The target is a bacterial four helix bundle protein.

Target sequence: MSDSLSGLHRHARDQWLRAAQSIPLNIAEGNGKRSLRDRARFLDIARGSALECSAIQDVLVATGGITSIRSEELKLPLVRVVAMLTRMAMKFGEVSEDGADYDI

Starting nanobody, numbered sequentially along the chain: EVQLVESGGGLVQPGGSLRLSCAASGFTSDPFFMAWYRQAPGKGRELVAGIFFGVLTNYADSVKGRFTISRDNAKNTLYLQMNSLRPEDTAVYYCAADDLREVFDSPSPHWGQGTLVTVSS

Computed backbone of the complex, before any changes:
């Protein structure tokens, strides 16, 4: 069995764990801000970390590090988290677009 | 070993209330995901309500406004308050949890054995 695949899977799992831990930390950081724009910024960072977890799972599936069934089980909560964070970030801050639609 | 023990199910009339409990033990770190699922006879398991990363709650559309999920972190216990129950809420309710450090070491999330809720006249 190739040592490079074993090393890839270990690094990918460590990367996943770091990204997953970043989600609640950035939510908590945003909740401590008084500015709605700063709150939205940290929620966007948390959302990016959830998307990173999904991408790492795709790499693990493609390389045989986890099964596609297990990846889909883990993606269910991640998809819901991304949707919730997107809604919260839009509610608390201006969208990263120019915001010109609201001025008209 | 991780154990999830549900309780609080039973028979209740339409419009009634029940509170489900799920006592969790054996986790090496705080679960990043705890949730209630339900399964009606002949149907697949569906998510009812979840708490993700300890802070984000999500509800199925069919239960919004009637059910409330909560967690007592000191007791490691997950609750589901079910109000205004309807016959279509009849199902076995399962508690589920994933531990952040064990997420790749398990073939599925940890599941309880379920508690039956029957809503009938």
């Amino acid at each position: 069995m190739s040592d490079s695949l074993s090393g890839l899977h270990r690094h990918a799992r460590d990367q996943w764990l770091r990204a997953a831990q970043s989600i609640p930390l950035n939510i908590a950081e945003g909740n401590g801000k008084r500015s709605l724009r700063d709150r939205a910024r940290f929620l966007d960072i948390a959302r990016g970390s959830a998307l990173e977890c999904s991408a790492i799972q795709d790499v693990l599936v493609a390389t045989g590090g986890i099964t596609s069934i297990r990846s889909e089980e883990l993606k269910l909560p991640l998809v819901r988290v991304v949707a919730m964070l997107t809604r919260m970030a839009m509610k608390f801050g201006e969208v990263s677009e120019d915001g010109a639609d609201y001025d008209i | 070993e991780v154990q999830l023990v549900e309780s609080g199910g039973g028979l209740v009339q339409p419009g009634g209330s029940l509170r489900l409990s799920c006592a969790a033990s054996g986790f090496t770190s705080d679960p990043f995901f705890m949730a209630w699922y339900r399964q009606a006879p002949g149907k697949g398991r569906e998510l009812v309500a979840g708490i993700f990363f300890g802070v984000l709650t999500n509800y199925a559309d069919s239960v919004k406004g009637r059910f409330t999920i909560s967690r007592d972190n000191a007791k490691n216990t997950l609750y589901l308050q079910m109000n205004s129950l309807r016959p279509e809420d009849t199902a076995v309710y399962y508690c589920a949890a994933d531990d952040l450090r064990e997420v790749f070491d398990s073939p599925s999330p940890h599941w309880g054995q379920g508690t039956l809720v029957t809503v009938s006249s």

Every structure and effect described here comes from a computed prediction of the interface, and none was measured.

The first step changed F to Y at binder positions 33, 53 and 104, and predicted affinity was lower. In the starting design, F33 in CDR1 had no consistent partner, F53 in CDR2 lay against target I23, P24 and V81, and F104 in CDR3 nestled among target R13, W16, L60 and I66. The variant could not be placed reliably on the target. An added hydroxyl may be costly in such largely nonpolar surroundings, though no single replacement could be blamed. The starting design remained the incumbent.

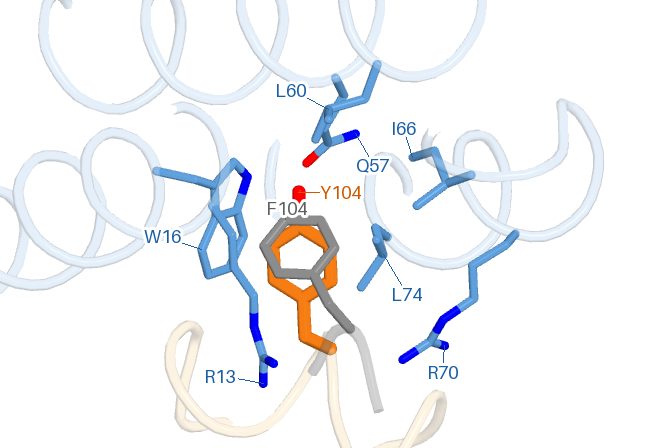
F to Y at position 104, with the old side chain gray, the new one orange, and target residues including R13, W16, L60 and I66 blue. These views use one predicted model apiece and draw its polar contacts as dashes; the text counts only contacts that most of the models share.

Next came T to V at position 57, R to Y at position 101 and P to E at position 109. Together they lowered predicted affinity and were dropped. All three original residues sat at the rim: T57 grazed target M84, R101 target L17 and Q21, and P109 target R70 and E73. No dependable model of the new complex emerged, so the cause was unclear.

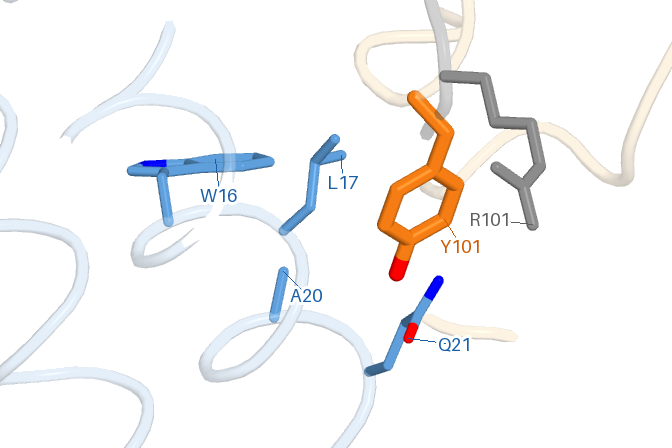
R to Y at position 101, beside target W16, L17, A20 and Q21.

Changing L to I at position 56 left predicted affinity about the same. This CDR2 leucine had rested on target I27, V81, M84 and L85. Isoleucine held all but L85, while binder F53 picked up target A20. The hydrophobic patch seemed to accept either isomer, and the incumbent kept its leucine.

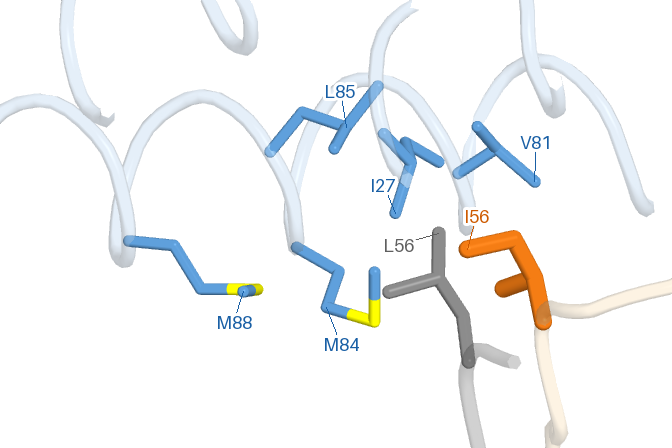
L to I at position 56, with target I27, V81, M84 and L85.

With S to G at position 108, predicted affinity was higher, and the variant became the incumbent. Both residues only skimmed target R70 and E73. The differences lay elsewhere: binder F32 gained target L78 and binder F53 gained target A20, while binder L100 lost target Q21. Glycine has no side chain and allows unusual backbone angles, so it may have let CDR3 settle more comfortably.

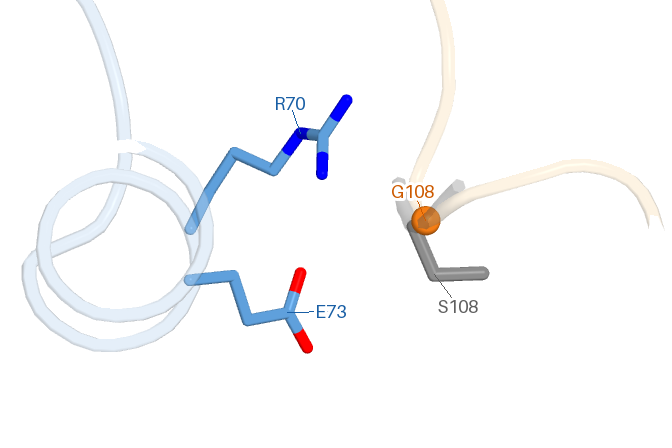
S to G at position 108, near target R70 and E73.

The following step combined F to Y at position 32, N to F at position 58 and R to L at position 101. Predicted affinity rose, and all three were carried forward. In CDR1, tyrosine kept contact with target L74 and P77, exchanged L78 for W16, and formed a hydrogen bond to the backbone of L74. In CDR2, phenylalanine gave up asparagine's hydrogen bond to target R80 but spread across P77, R80, V81 and M84, a mostly nonpolar stretch of helix suited to a ring. Position 101 touched target L17 before and after. This step alone could not apportion the credit.

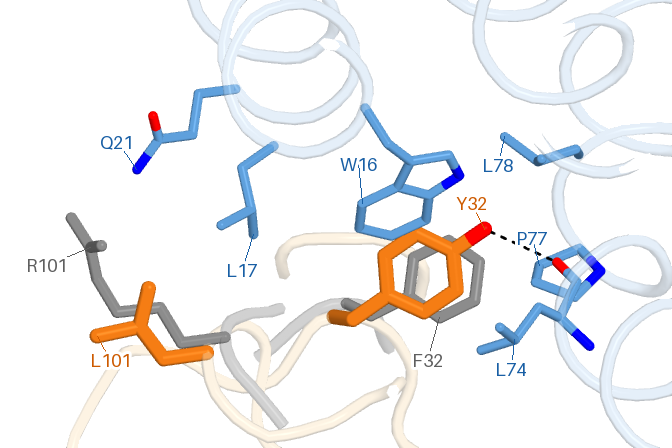
F to Y at position 32 and R to L at position 101, with target W16, L17, L74 and P77.

F to Y at position 52 made no appreciable difference to predicted affinity. The CDR2 phenylalanine had contacted target I23, P77, L78 and V81. Tyrosine lay on P77, R80, V81 and M84 and hydrogen bonded to R80, while the binder's neighbouring F53 took over target I23 and L78. The rearrangement looked like an even trade, and it was not adopted.

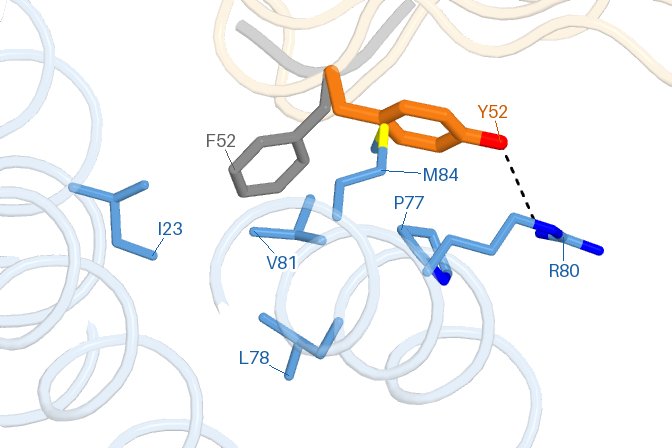
F to Y at position 52, among target I23, P77, L78, R80, V81 and M84.

Reverting Y to F at position 32 gave lower predicted affinity. Without its hydroxyl, the ring lost the hydrogen bond to the backbone of target L74, along with its packing against L74 and P77, leaving only W16. Several CDR3 contacts also disappeared. The hydroxyl probably anchored the ring in a position that helped the neighbouring loop, and tyrosine stayed.

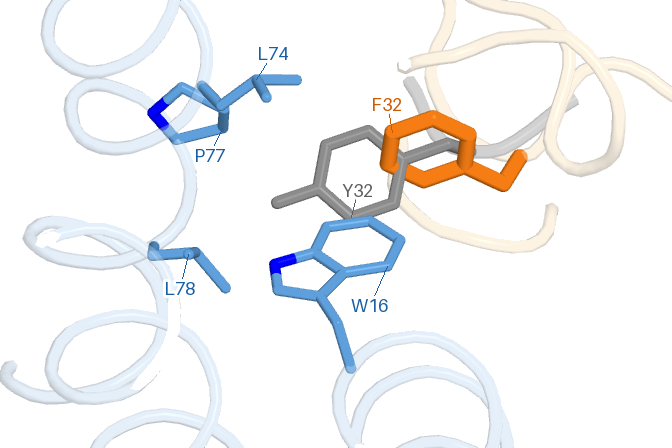
Y to F at position 32, with target W16, L74, P77 and L78.

Reverting F to N at position 58 made predicted affinity far lower. Asparagine recovered its hydrogen bond to target R80 and still touched M84, but it did not reach P77 or V81. Covering this surface with a broad nonpolar side chain appeared to be worth much more than the polar contact, so the incumbent retained F58.

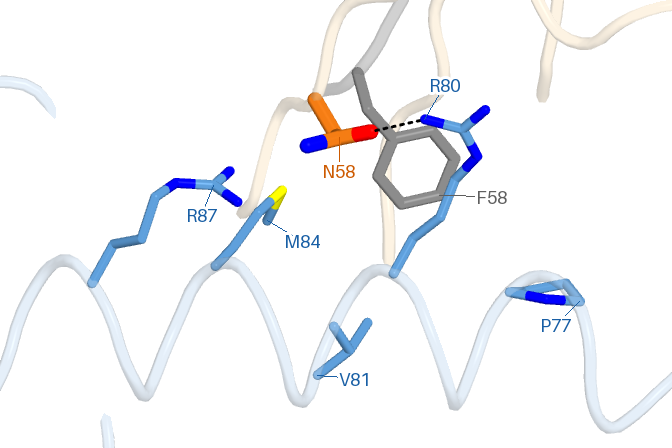
F to N at position 58, facing target P77, R80, V81 and M84.

After D to L at position 98, predicted affinity fell sharply. The CDR3 aspartate had formed a salt bridge with target R70, and the leucine variant had no trustworthy bound arrangement. Leucine has a broadly similar shape but no charge, which suggested that pairing with the arginine mattered. The replacement was discarded.

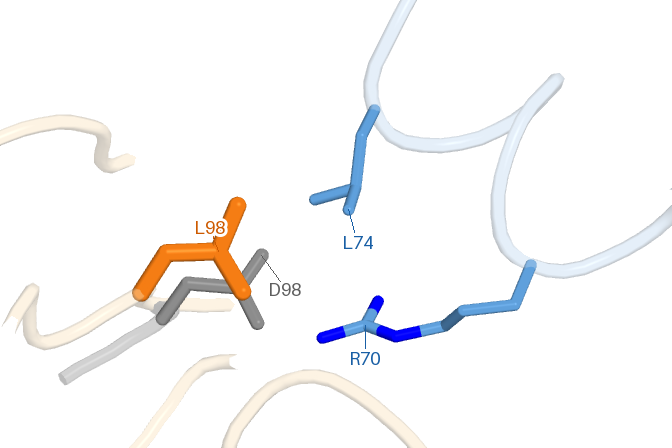
D to L at position 98, beside target R70 and L74.

Another step joined Y to L at position 32, T to I at position 57 and F to D at position 58. Predicted affinity was lower, and the incumbent stood. L32 touched only target W16 and lacked tyrosine's hydrogen bond, while position 57 still just brushed target M84. D58 made a salt bridge with target R80 and kept M84, but lost P77 and V81. The new charge pair apparently could not offset the combined losses.

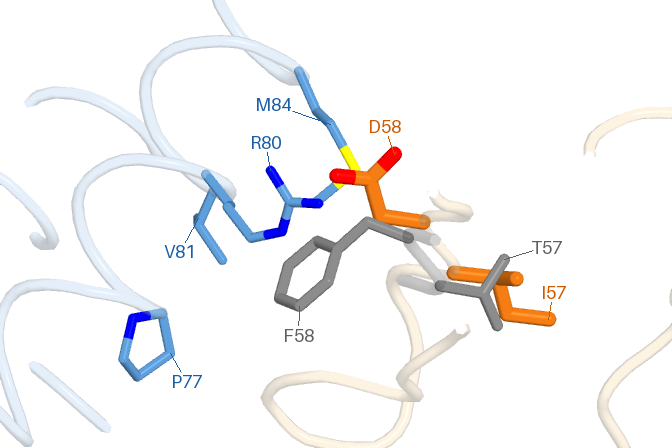
F to D at position 58 and T to I at position 57, with target P77, R80, V81 and M84.

Y to G at position 32, L to V at position 56 and D to T at position 98 together gave much lower predicted affinity, and none was kept. They removed the ring that met target W16, L74 and P77, shortened the side chain on target I27, V81 and M84, and took away the charge facing target R70. The resulting complex was too uncertain to interpret, and any of these changes could have contributed.

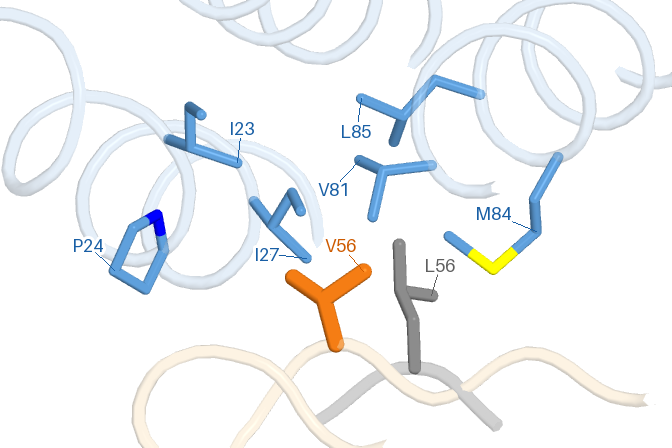
L to V at position 56, near target I27, V81, M84 and L85.

On its own, L to F at position 56 lowered predicted affinity greatly. Phenylalanine retained leucine's contacts with target I27, V81 and M84 and added L85, so the contacts did not explain the result. Since isoleucine had been tolerated, one possibility was that the rigid ring was too bulky to fit without strain. Leucine remained.

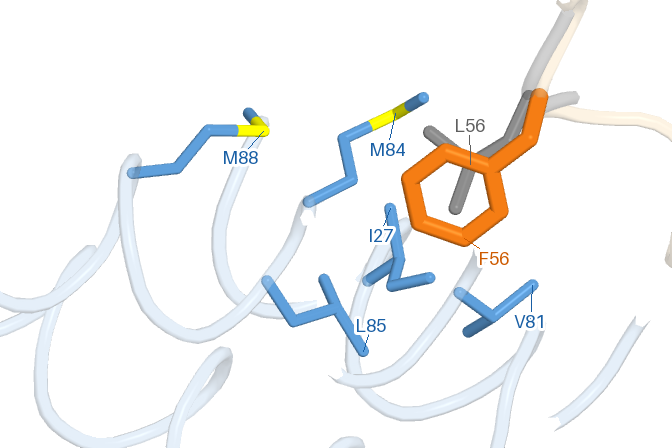
L to F at position 56, against target I27, V81, M84, L85 and M88.

Replacing F with V at position 33 sent predicted affinity far below the incumbent's. By this stage the CDR1 phenylalanine rested on target P77, and with valine the binder found no convincing placement. Aromatic rings often stack well on proline, and a short branched side chain probably could not span the gap. F33 was retained.

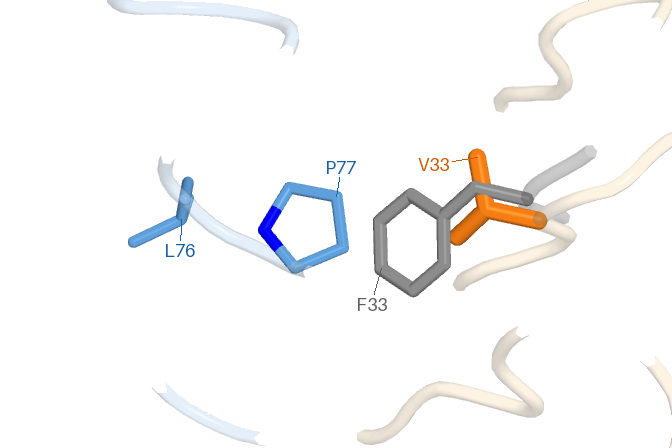
F to V at position 33, next to target L76 and P77.

The next replacement, L to F at position 100, brought a large drop in predicted affinity and was set aside. The CDR3 leucine had fitted against target W16, L17 and Q21 along one helix. The variant's contacts could not be assigned with confidence, but crowding by the larger ring was a plausible cause.

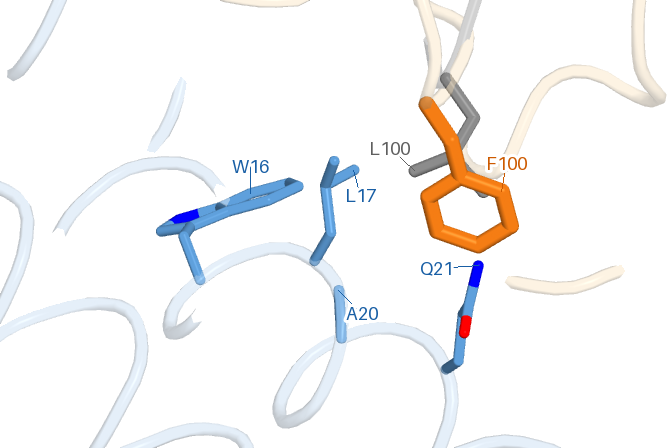
L to F at position 100, with target W16, L17, A20 and Q21.

For V to Q at position 103, predicted affinity came out far lower. This CDR3 valine had pressed against target W16 and L74 while its backbone hydrogen bonded to target R70. Glutamine is longer and polar, likely a poor match for that nonpolar niche, although no reliable structure was available to show it. The incumbent was unchanged.

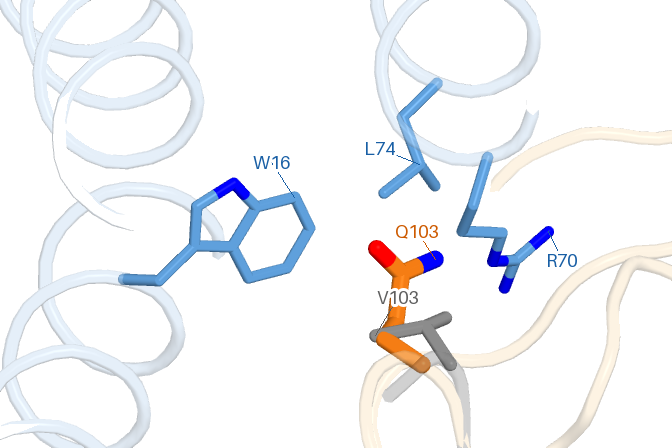
V to Q at position 103, among target W16, R70 and L74.

Changing G to Y at position 108 cut predicted affinity steeply, and glycine stayed. It had made only glancing contact with target R70 and E73, yet the tyrosine variant lacked a credible binding geometry. Together with the earlier advantage over serine, this suggested that the loop needed either very little bulk here or glycine's backbone freedom.

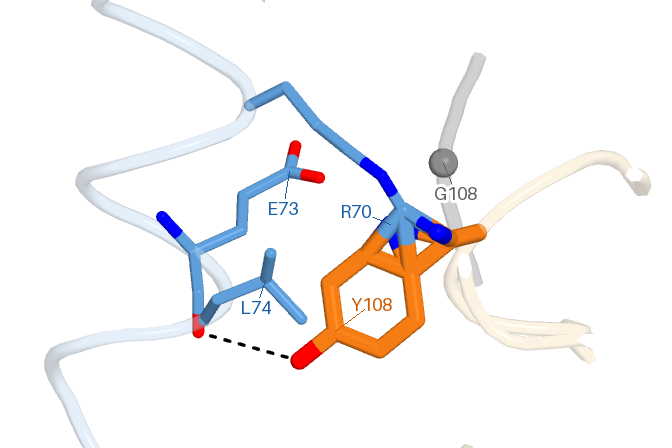
G to Y at position 108, near target R70, E73 and L74.

Reverting L to R at position 101 raised predicted affinity and produced a new incumbent. Both side chains lay against target L17, so the contacts offered no explanation. Arginine may suit this edge of CDR3 because its aliphatic stem can meet the target leucine while its charged tip stays in water. The result implied that the earlier triple replacement had owed its gain to positions 32 and 58.

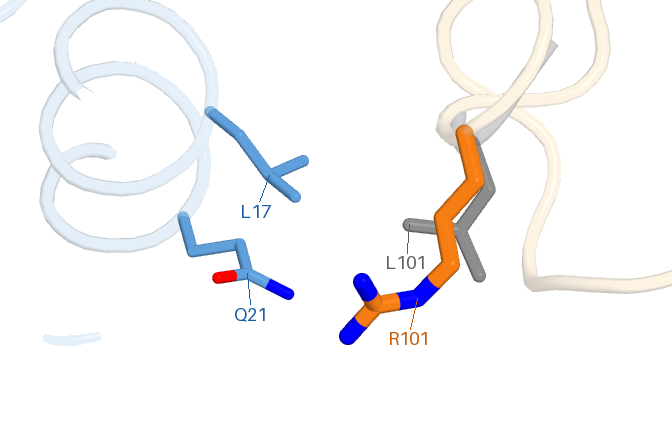
L to R at position 101, beside target L17 and Q21.

Y to F at position 32 was then tried on this incumbent, and predicted affinity was far lower. Phenylalanine again held only target W16, losing P77 and both the packing and the hydrogen bond at L74. Binder F52 also lost target P77, and binder F104 lost target L74. The hydroxyl was thus favored with either residue at position 101, and tyrosine was kept.

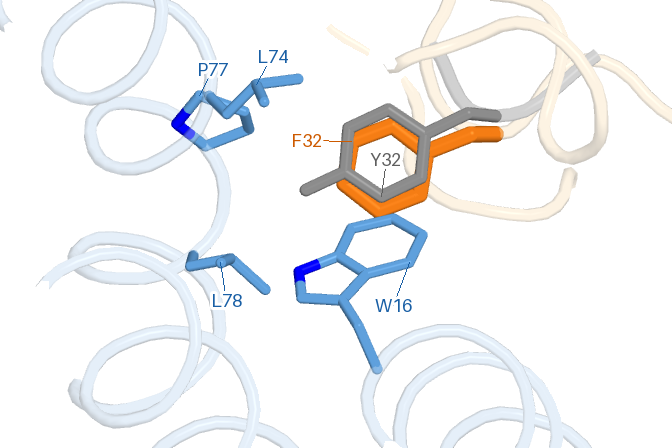
Y to F at position 32, alongside target W16, L74, P77 and L78.

A step within CDR3 made S to R at position 106, G to L at position 108 and P to I at position 109. Predicted affinity was much lower, and the set was rejected. The original residues all lightly brushed target R70, with G108 and P109 also near target E73, and the variant's placement was unresolved. A positive charge near R70, bulk at position 108 and the loss of proline's rigidity were all possible causes.

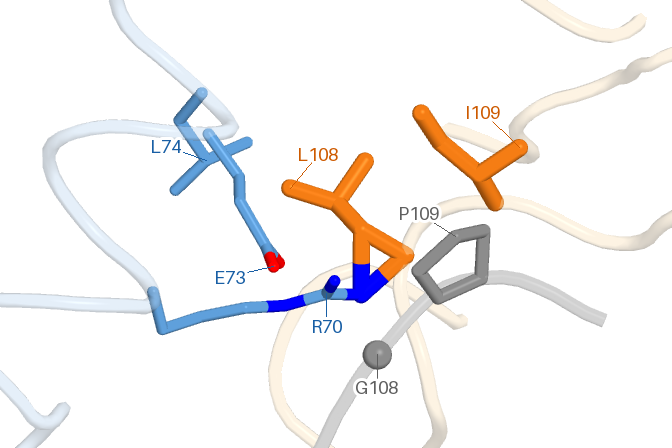
G to L at position 108 and P to I at position 109, with target R70, E73 and L74.

The best design overall was the incumbent left by the return to arginine at position 101: EVQLVESGGGLVQPGGSLRLSCAASGFTSDPYFMAWYRQAPGKGRELVAGIFFGVLTFYADSVKGRFTISRDNAKNTLYLQMNSLRPEDTAVYYCAADDLREVFDSPGPHWGQGTLVTVSS

It differed from the start by F to Y at position 32, N to F at position 58 and S to G at position 108. Its predicted affinity was far higher than the starting design's, and its interface was modelled with moderate confidence.

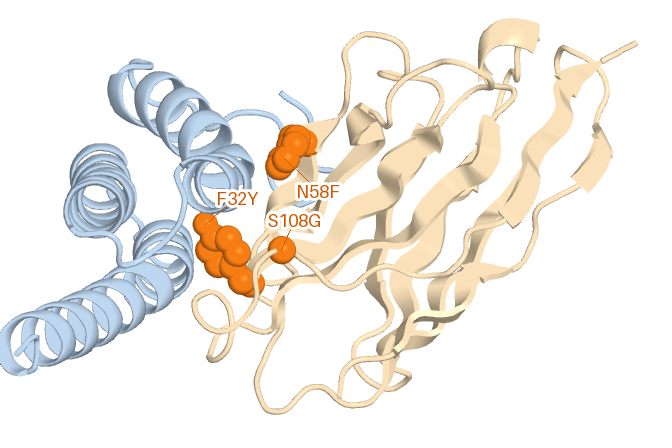
The whole final complex, with the target pale blue, the binder pale orange and the side chains that differ from the start as orange spheres.

For this target, the predictions favored a binder that covered the nonpolar faces of the helices with closely fitted side chains and added a few well placed polar anchors. The clearest preferences were tyrosine at position 32, bonded to the backbone of target L74, and phenylalanine at positions 33 and 58, around target P77 and R80. Position 52 accepted either phenylalanine or tyrosine. Aliphatic residues were preferred at other sites: leucine or isoleucine at 56 against target I27, V81 and M84, and leucine at 100 and valine at 103 around target W16.

In CDR3, the predictions also favored aspartate at 98 opposite target R70, arginine at 101 and glycine at 108. Binder F53, F104 and the salt bridge from binder D105 to target R13 were part of the final interface too, but were never tested alone. The changes to avoid were aromatic bulk at 56, 100 or 108, a small side chain at 33, a long polar one at 103, loss of the hydroxyl at 32 or the charge at 98, and trading the ring at 58 for a polar contact with target R80.